Biochemist: The target is a YbaK/EbsC family protein from the Terrabacteria group, possibly just one domain of it.

Target sequence: MNTPNFNVYEAIISLLDKHHANYHVLDHEPEGQSELVSQIRGNDLSQGAKAMVLMVKVSKKTSQYYLAVIPANKQIDFDAIKELCPGAKRVMFAPPEKAEKLTNCTMGAVPPFSFHPELNLVVDPLLLKNEVIVFNAGKLDKSIFLSSESYIKTVNPQIKNIVK

The starting design, a 71-residue minibinder: EDPYEALQRPYRAIYRALRKALKGATSEEERARALQLMEGKRKEYRKERLALWREQDRRRRRQRRRRQRRQ

Predicted complex (target, then binder):
């Protein structure tokens, strides 16, 4: 029994084209680590959109999931994430299997887009001070350089201070 | 022909040469000089890439306006 494959890369391109976004696709050797891929692309590390799947425990039976997007040279403030979710008891990285199920991406390839209703996107405003942001686009060997203005118009993300 | 690849190609060659110089450095002065040159070249590359980005953006906007007029 085959599970239908959702192509995250094609979904991103379709969405960006629909909104007439300003972007450029760069093909490169596979790399998922922020510092290493920035060397391949030549971007300033602060332009990299580092997208991480977080699990927020609210009760024994209830967890909420966030896709936290920050500049690649920064780290998540877990207390700030906890404050986003009323009743939150604990914040941690989502288990890898769950993160891959929510994103349909290998770790390291997760873009700053959520296509899953259970995955709540939140973006730190420091990333959006860049004229151009860059990220792995659902594949380890494809990056997208995207206008921050286009990103905001296309995605309309929740914007919160979530870096340390 | 990808203009971003064309732009990046000579910088990759420069980076390779500077990484060799860094690896072969025998003094802190030589090491610091190699690092400074590498940083300068990365800044130069990023500036040129942004200029290319802005030129491509202008081209994209012109093409969009032409298509809208034809509709």
């Amino acid at each position: 029994m085959n599970t239908p494959n959702f192509n995250v890369y094609e979904a991103i391109i379709s969405l960006l084209d629909k909104h007439h976004a300003n972007y450029h696709v760069l093909d490169h050797e596979p790399e998922g680590q922020s510092e290493l891929v920035s060397q391949i692309r030549g971007n300033d590390l602060s332009q990299g959109a580092k997208a991480m799947v977080l699990m927020v425990k609210v009760s024994k039976k209830t967890s909420q999931y966030y896709l936290a997007v920050i500049p690649a040279n920064k780290q998540i403030d877990f207390d700030a994430i906890k404050e986003l979710c009323p009743g939150a008891k604990r914040v941690m990285f989502a288990p890898p299997e769950k993160a891959e199920k929510l994103t349909n991406c290998t770790m390291g390839a997760v873009p700053p887009f959520s296509f899953h209703p259970e995955l709540n996107l939140v973006v730190d405003p420091l990333l959006l001070k860049n004229e151009v942001i860059v990220f792995n686009a659902g594949k380890l060997d494809k990056s997208i350089f995207l206008s921050s203005e286009s990103y905001i118009k296309t995605v309309n993300p929740q914007i919160k201070n979530i870096v340390k | 022909e990808d203009p971003y690849e064309a732009l990046q190609r000579p910088y990759r060659a420069i980076y390779r040469a500077l990484r060799k110089a860094l690896k072969g450095a025998t003094s802190e002065e030589e090491r610091a000089r190699a690092l400074q040159l590498m940083e300068g070249k990365r800044k130069e590359y990023r500036k040129e890439r942004l200029a290319l980005w802005r030129e491509q953006d202008r081209r994209r906007r012109r093409q969009r306006r032409r298509r809208q007029r034809r509709q």

Where does it sit?

Structural biologist: Its two helices cover a site spanning the target's strand residues N22, H24, V132 and F145, the helical turn around Q39 and I40, and the following loop, G42 to D44. The structures and binding changes here are all computed, with nothing measured. Each mutant is compared with the template, meaning the best design so far.

Biochemist: Take R49Y, in the binder's second helix. R49 lies against the target's F145.

Structural biologist: That is predicted to bind far better and becomes the template. Y49 keeps F145 and also rests against the target's H24, hydrogen bonding to it. An aromatic ring with a polar tip probably suits this pair of rings. The binder's Y11 also gains contacts with target Q39 and G42.

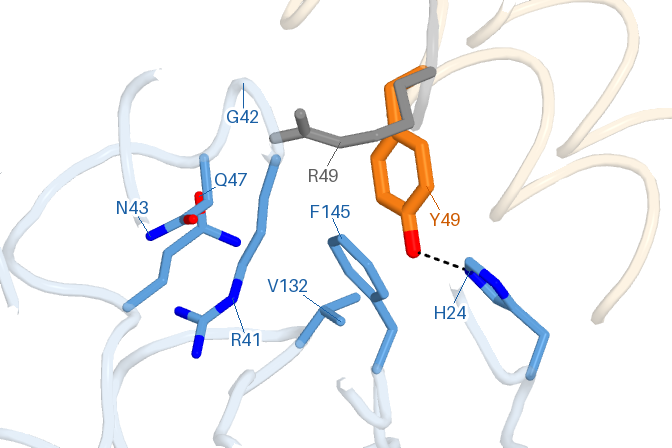
R49Y near target H24 and F145, with the old side chain gray, the new one orange and target residues blue. These views use one predicted model apiece and draw its polar contacts as dashes; only those that persist from model to model count as bonds in the text.

Biochemist: What about Y4F with R12Q, in the first helix? Y4 touches target H24, while R12 only grazes target L26, D27 and I40.

Structural biologist: A large predicted loss. F4 still meets H24, and Q12 hydrogen bonds to the I40 backbone, but the binder's Y11 loses Q39 and G42. The helix may have shifted, though this pair alone cannot show which edit is responsible.

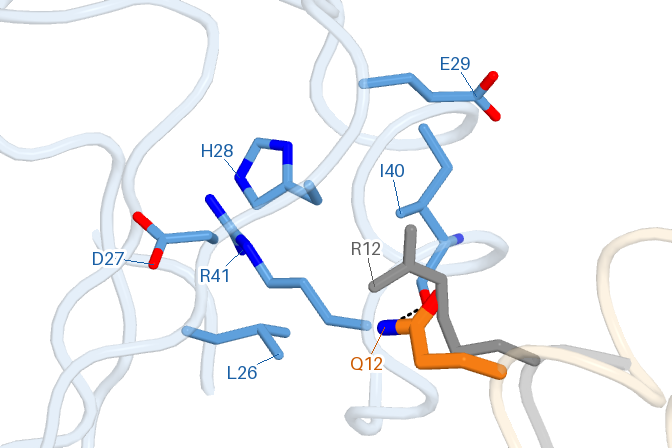
R12Q with target L26, D27, H28, E29, I40 and R41.

Biochemist: And W53T? W53 contacts the target's N22, H24, V132, L146 and S147.

Structural biologist: It is predicted to bind far worse, and the binder cannot be placed reliably. Threonine is probably much too small to cover the strand surface that tryptophan spans.

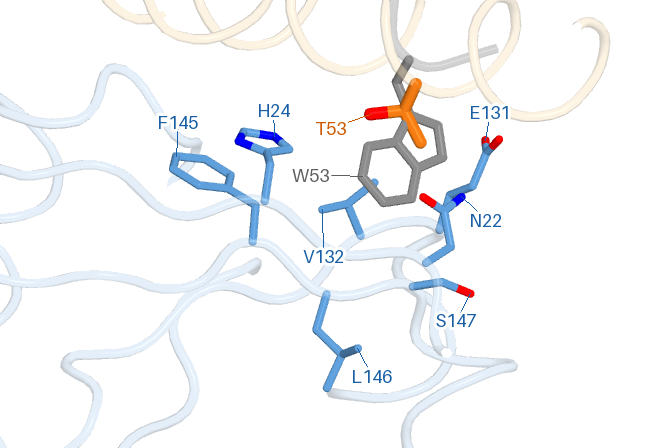
W53T laid onto the earlier design's pose, near target N22, H24, V132 and S147.

Biochemist: Consider Y11E with R42L. Y11 hydrogen bonds to the target's Q39 backbone and lies over its G42. Binder R42 touches Q39 and bonds to the target's N43 backbone.

Structural biologist: The predicted loss is large, with no dependable arrangement of the complex. Glutamate has no ring to lay over glycine, and leucine's side chain cannot hydrogen bond. Either could matter.

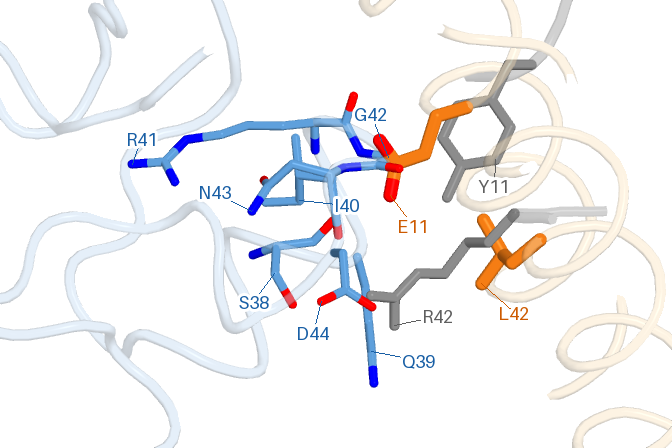
Y11E and R42L laid onto the earlier design's pose, near target Q39, G42 and N43.

Biochemist: How about D2S with R42K? D2, in a binder loop, has no steady target contact, and R42 meets Q39 and N43 as before.

Structural biologist: A predicted gain, so both edits enter the template. K42 keeps the N43 backbone bond and lies along target G42 and N43, while S2 has no lasting contact. The slimmer lysine may fit this loop better, but its contribution is not isolated.

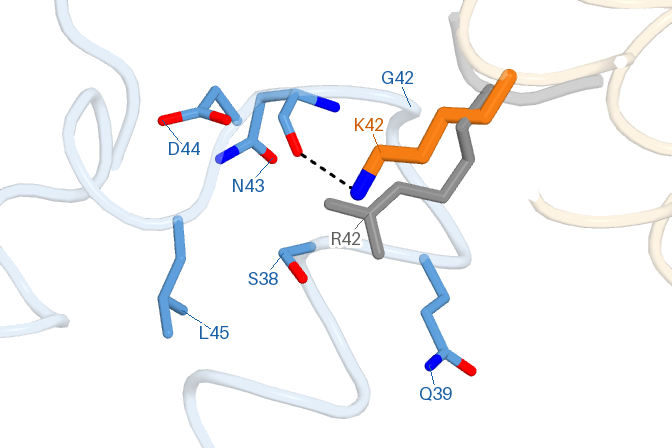
R42K beside target Q39, G42 and N43.

Biochemist: Now R12Q alone. In this template, R12 bonds to the target's D27 backbone, touches H28 and forms a salt bridge with E29.

Structural biologist: The mutant is predicted to bind worse. Q12 turns to target I40 and its backbone, and Y11 again loses its contacts. Arginine's reach and charge seem to hold the first helix against this acidic stretch.

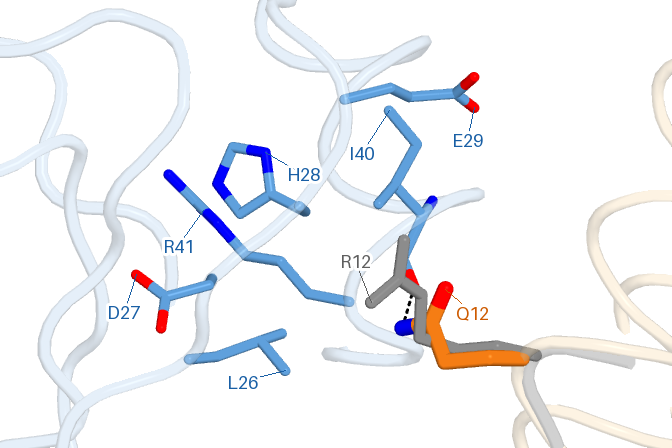
R12Q near target D27, H28, E29 and I40.

Biochemist: What of Y4M, R12K and R64A together? Y4 touches target H24, R12 holds D27 through E29, and R64 touches target H20.

Structural biologist: Predicted binding is far worse. M4 keeps H24, but A64 loses H20. K12 touches target L26 and keeps the D27 bond, yet misses H28 and E29, and Y11 lets go again. Positive charge alone may be insufficient at binder position 12, though the other edits could share the blame.

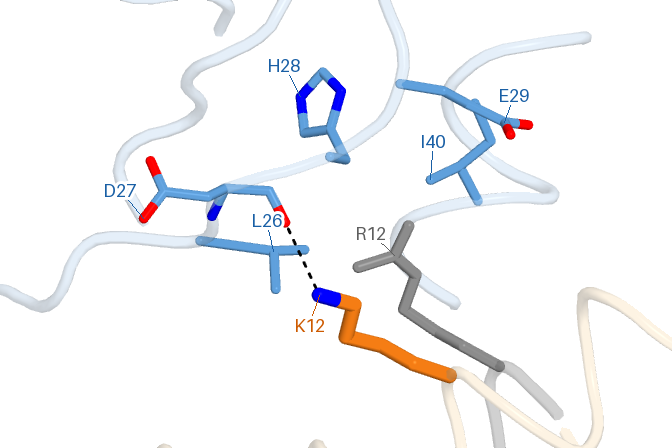
R12K near target L26, D27, H28 and E29.

Biochemist: And Y4F by itself, where Y4 rests on target H24?

Structural biologist: Essentially no predicted change, so the template stays. F4 makes the same contact, suggesting that the hydroxyl is dispensable and that R12Q drove the earlier pair's loss.

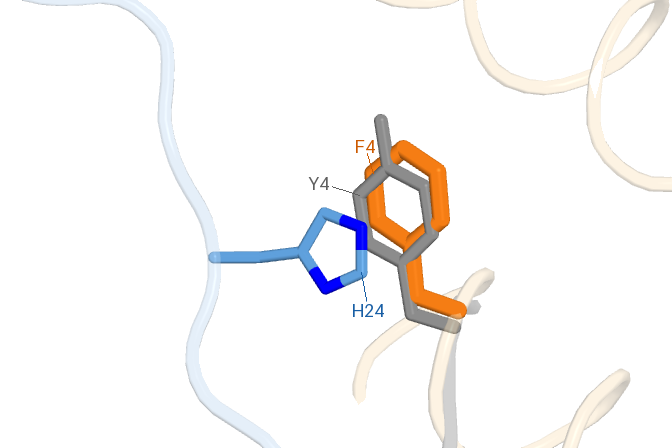
Y4F beside target H24.

Biochemist: Take Q8N with R46K. Q8 touches target L26, while R46 lies against target D44 and hydrogen bonds to its Q47.

Structural biologist: That is predicted to bind far worse, and its placement is uncertain. Both side chains get shorter and might miss their partners, but I cannot separate their effects.

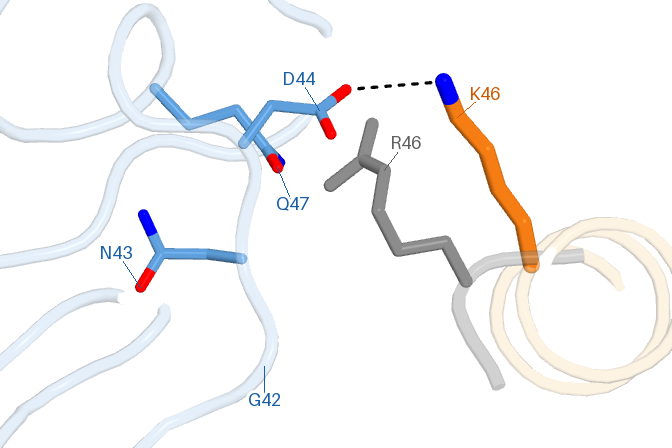
R46K near target G42, N43, D44 and Q47.

Biochemist: What does Y15I do? Y15 sits against target Q39 and I40.

Structural biologist: Predicted binding is about the same, and the edit is not kept. I15 only brushes Q39, so the ring's contacts apparently add little.

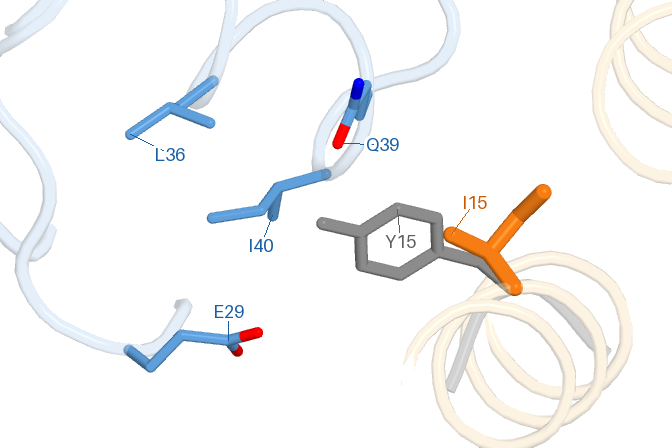
Y15I near target Q39 and I40.

Biochemist: Consider E5Q, Y15M and R46Q. E5 has no steady target contact, Y15 meets Q39 and I40, and R46 meets D44 and Q47.

Structural biologist: This mutant is predicted to bind better and becomes the template. Q5 makes no regular contact and M15 skims Q39, while Q46 hydrogen bonds to the target's G42 backbone. The binder's K42 gains a bond to target S38, and its R19 a salt bridge to E29. Glutamine's amide plausibly suits the loop's backbone, though the credit belongs to the set.

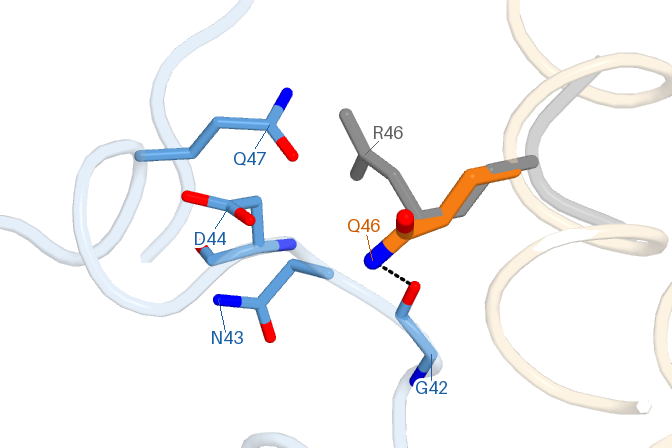
R46Q near target G42, D44 and Q47.

Biochemist: How about Y11K, Y45W and Q46L? All three old residues meet target G42, Q46 through a backbone bond, and Y11 also bonds to Q39.

Structural biologist: A large predicted loss, with no trustworthy binding position. The edits remove a ring, enlarge another and give up a hydrogen bonding amide. Any of these could spoil a close fit around glycine.

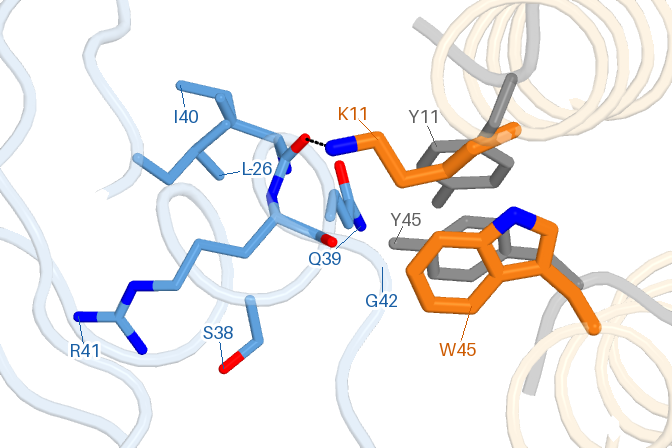
Y11K and Y45W near target Q39, I40, R41 and G42.

Biochemist: And Y4F on this template, with Y4 still against target H24?

Structural biologist: The prediction hardly moves, and Y4 stays. Phenylalanine again keeps the H24 contact.

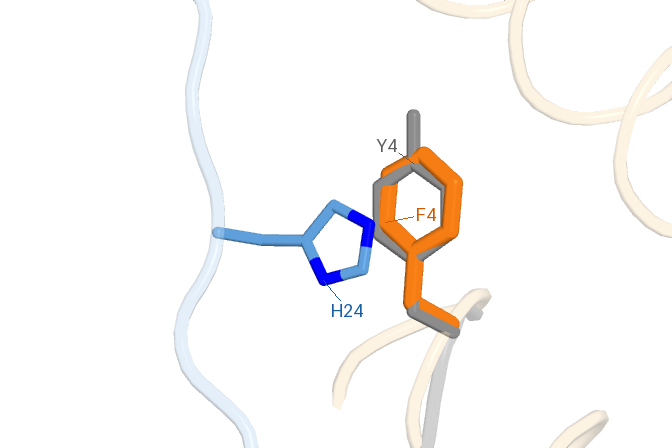
Y4F next to target H24.

Biochemist: What about R60H? R60 bonds to the target's H20 backbone and touches its N22.

Structural biologist: It is predicted to bind about as well, and is not adopted. H60 preserves both contacts, so arginine seems unnecessary here. The binder's R67 reaches H20, while its R64 nears the like-charged target K153.

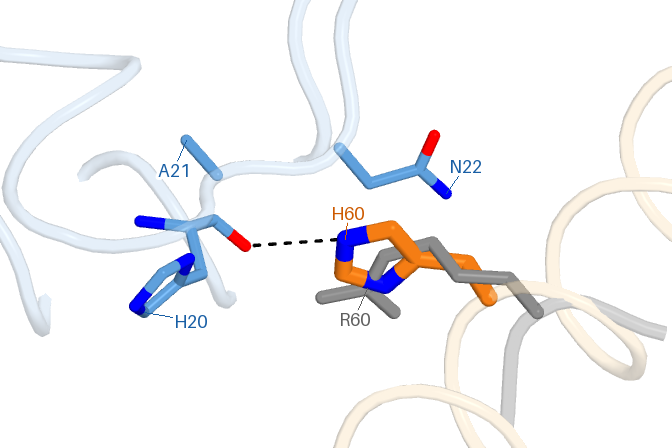
R60H with target H20, A21 and N22.

Biochemist: Take Y4F, S27A and R60H together. Y4 meets target H24, R60 meets H20 and N22, and S27, in a binder loop, has no steady target contact.

Structural biologist: No real predicted difference, so the template stands. F4 and H60 keep those partners, and A27 adds none. The binder's Y45 gains a bond to the target's R41 backbone, without evident benefit.

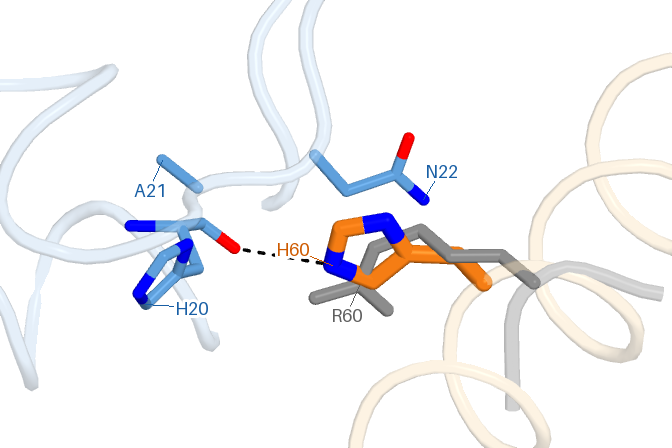
R60H beside target H20, A21 and N22.

Biochemist: And R19H with M38S? R19 has its salt bridge to target E29, and M38 just grazes target Q39.

Structural biologist: Predicted binding holds level, and neither edit is kept. S38 of the binder still grazes Q39, but H19 loses the bridge. That bridge also appeared in losing mutants, so it probably matters little.

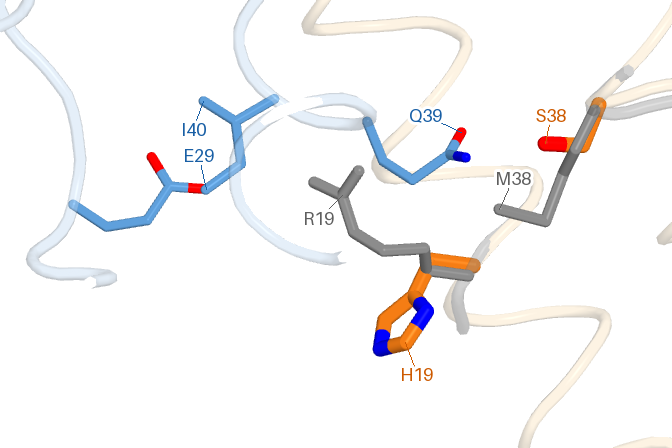
R19H and M38S near target E29, Q39 and I40.

Biochemist: What about Y4F, L35K and R60H? Y4 and R60 meet target H24, H20 and N22 as before, and L35 has no steady target contact.

Structural biologist: Neither a predicted gain nor a loss, leaving the template unchanged. F4 and H60 retain their contacts, and K35 finds no partner, which may be why its charge is tolerated.

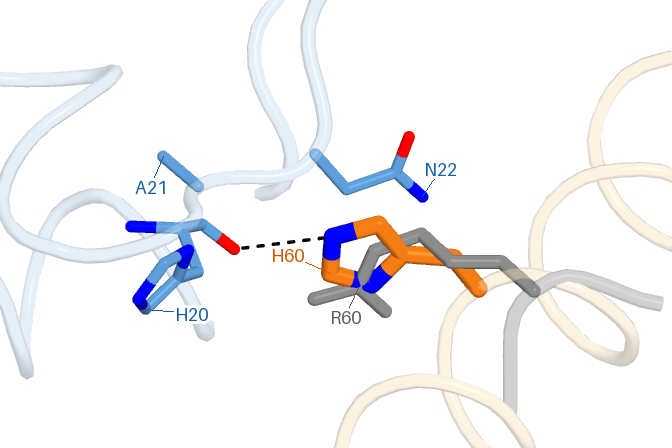
R60H near target H20, A21 and N22.

Biochemist: Which design is best overall?

Structural biologist: The one carrying D2S, E5Q, Y15M, R42K, R46Q and R49Y. It is predicted to bind far better than the start, with a confidently modelled interface.

Its sequence: ESPYQALQRPYRAIMRALRKALKGATSEEERARALQLMEGKKKEYQKEYLALWREQDRRRRRQRRRRQRRQ

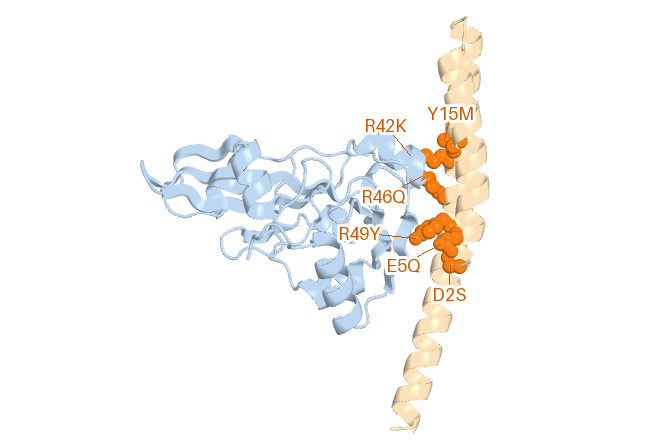
The final complex, with the target pale blue, the binder pale orange and side chains that differ from the start as orange spheres.

Biochemist: So what does this target want from a binder?

Structural biologist: The predictions favor large aromatics on the target's strands: tyrosine at binder position 49 against H24 and F145, and tryptophan at 53 across N22, H24, V132 and S147. They favor arginine at 12, reaching the target's D27 through E29. Around target G42, they favor tyrosines at 11 and 45, with lysine at 42 and glutamine at 46 bonding to the backbone, although that evidence comes from combined edits.

The binder's R54 and R61 form salt bridges with target E131 and E149, and D57 bonds to N22, but their importance is untested. Binder positions 4, 15, 19 and 60 tolerate some substitution. The predictions argue against shrinking W53, replacing R12, or making changes that pull Y11 away from the target's Q39 and G42.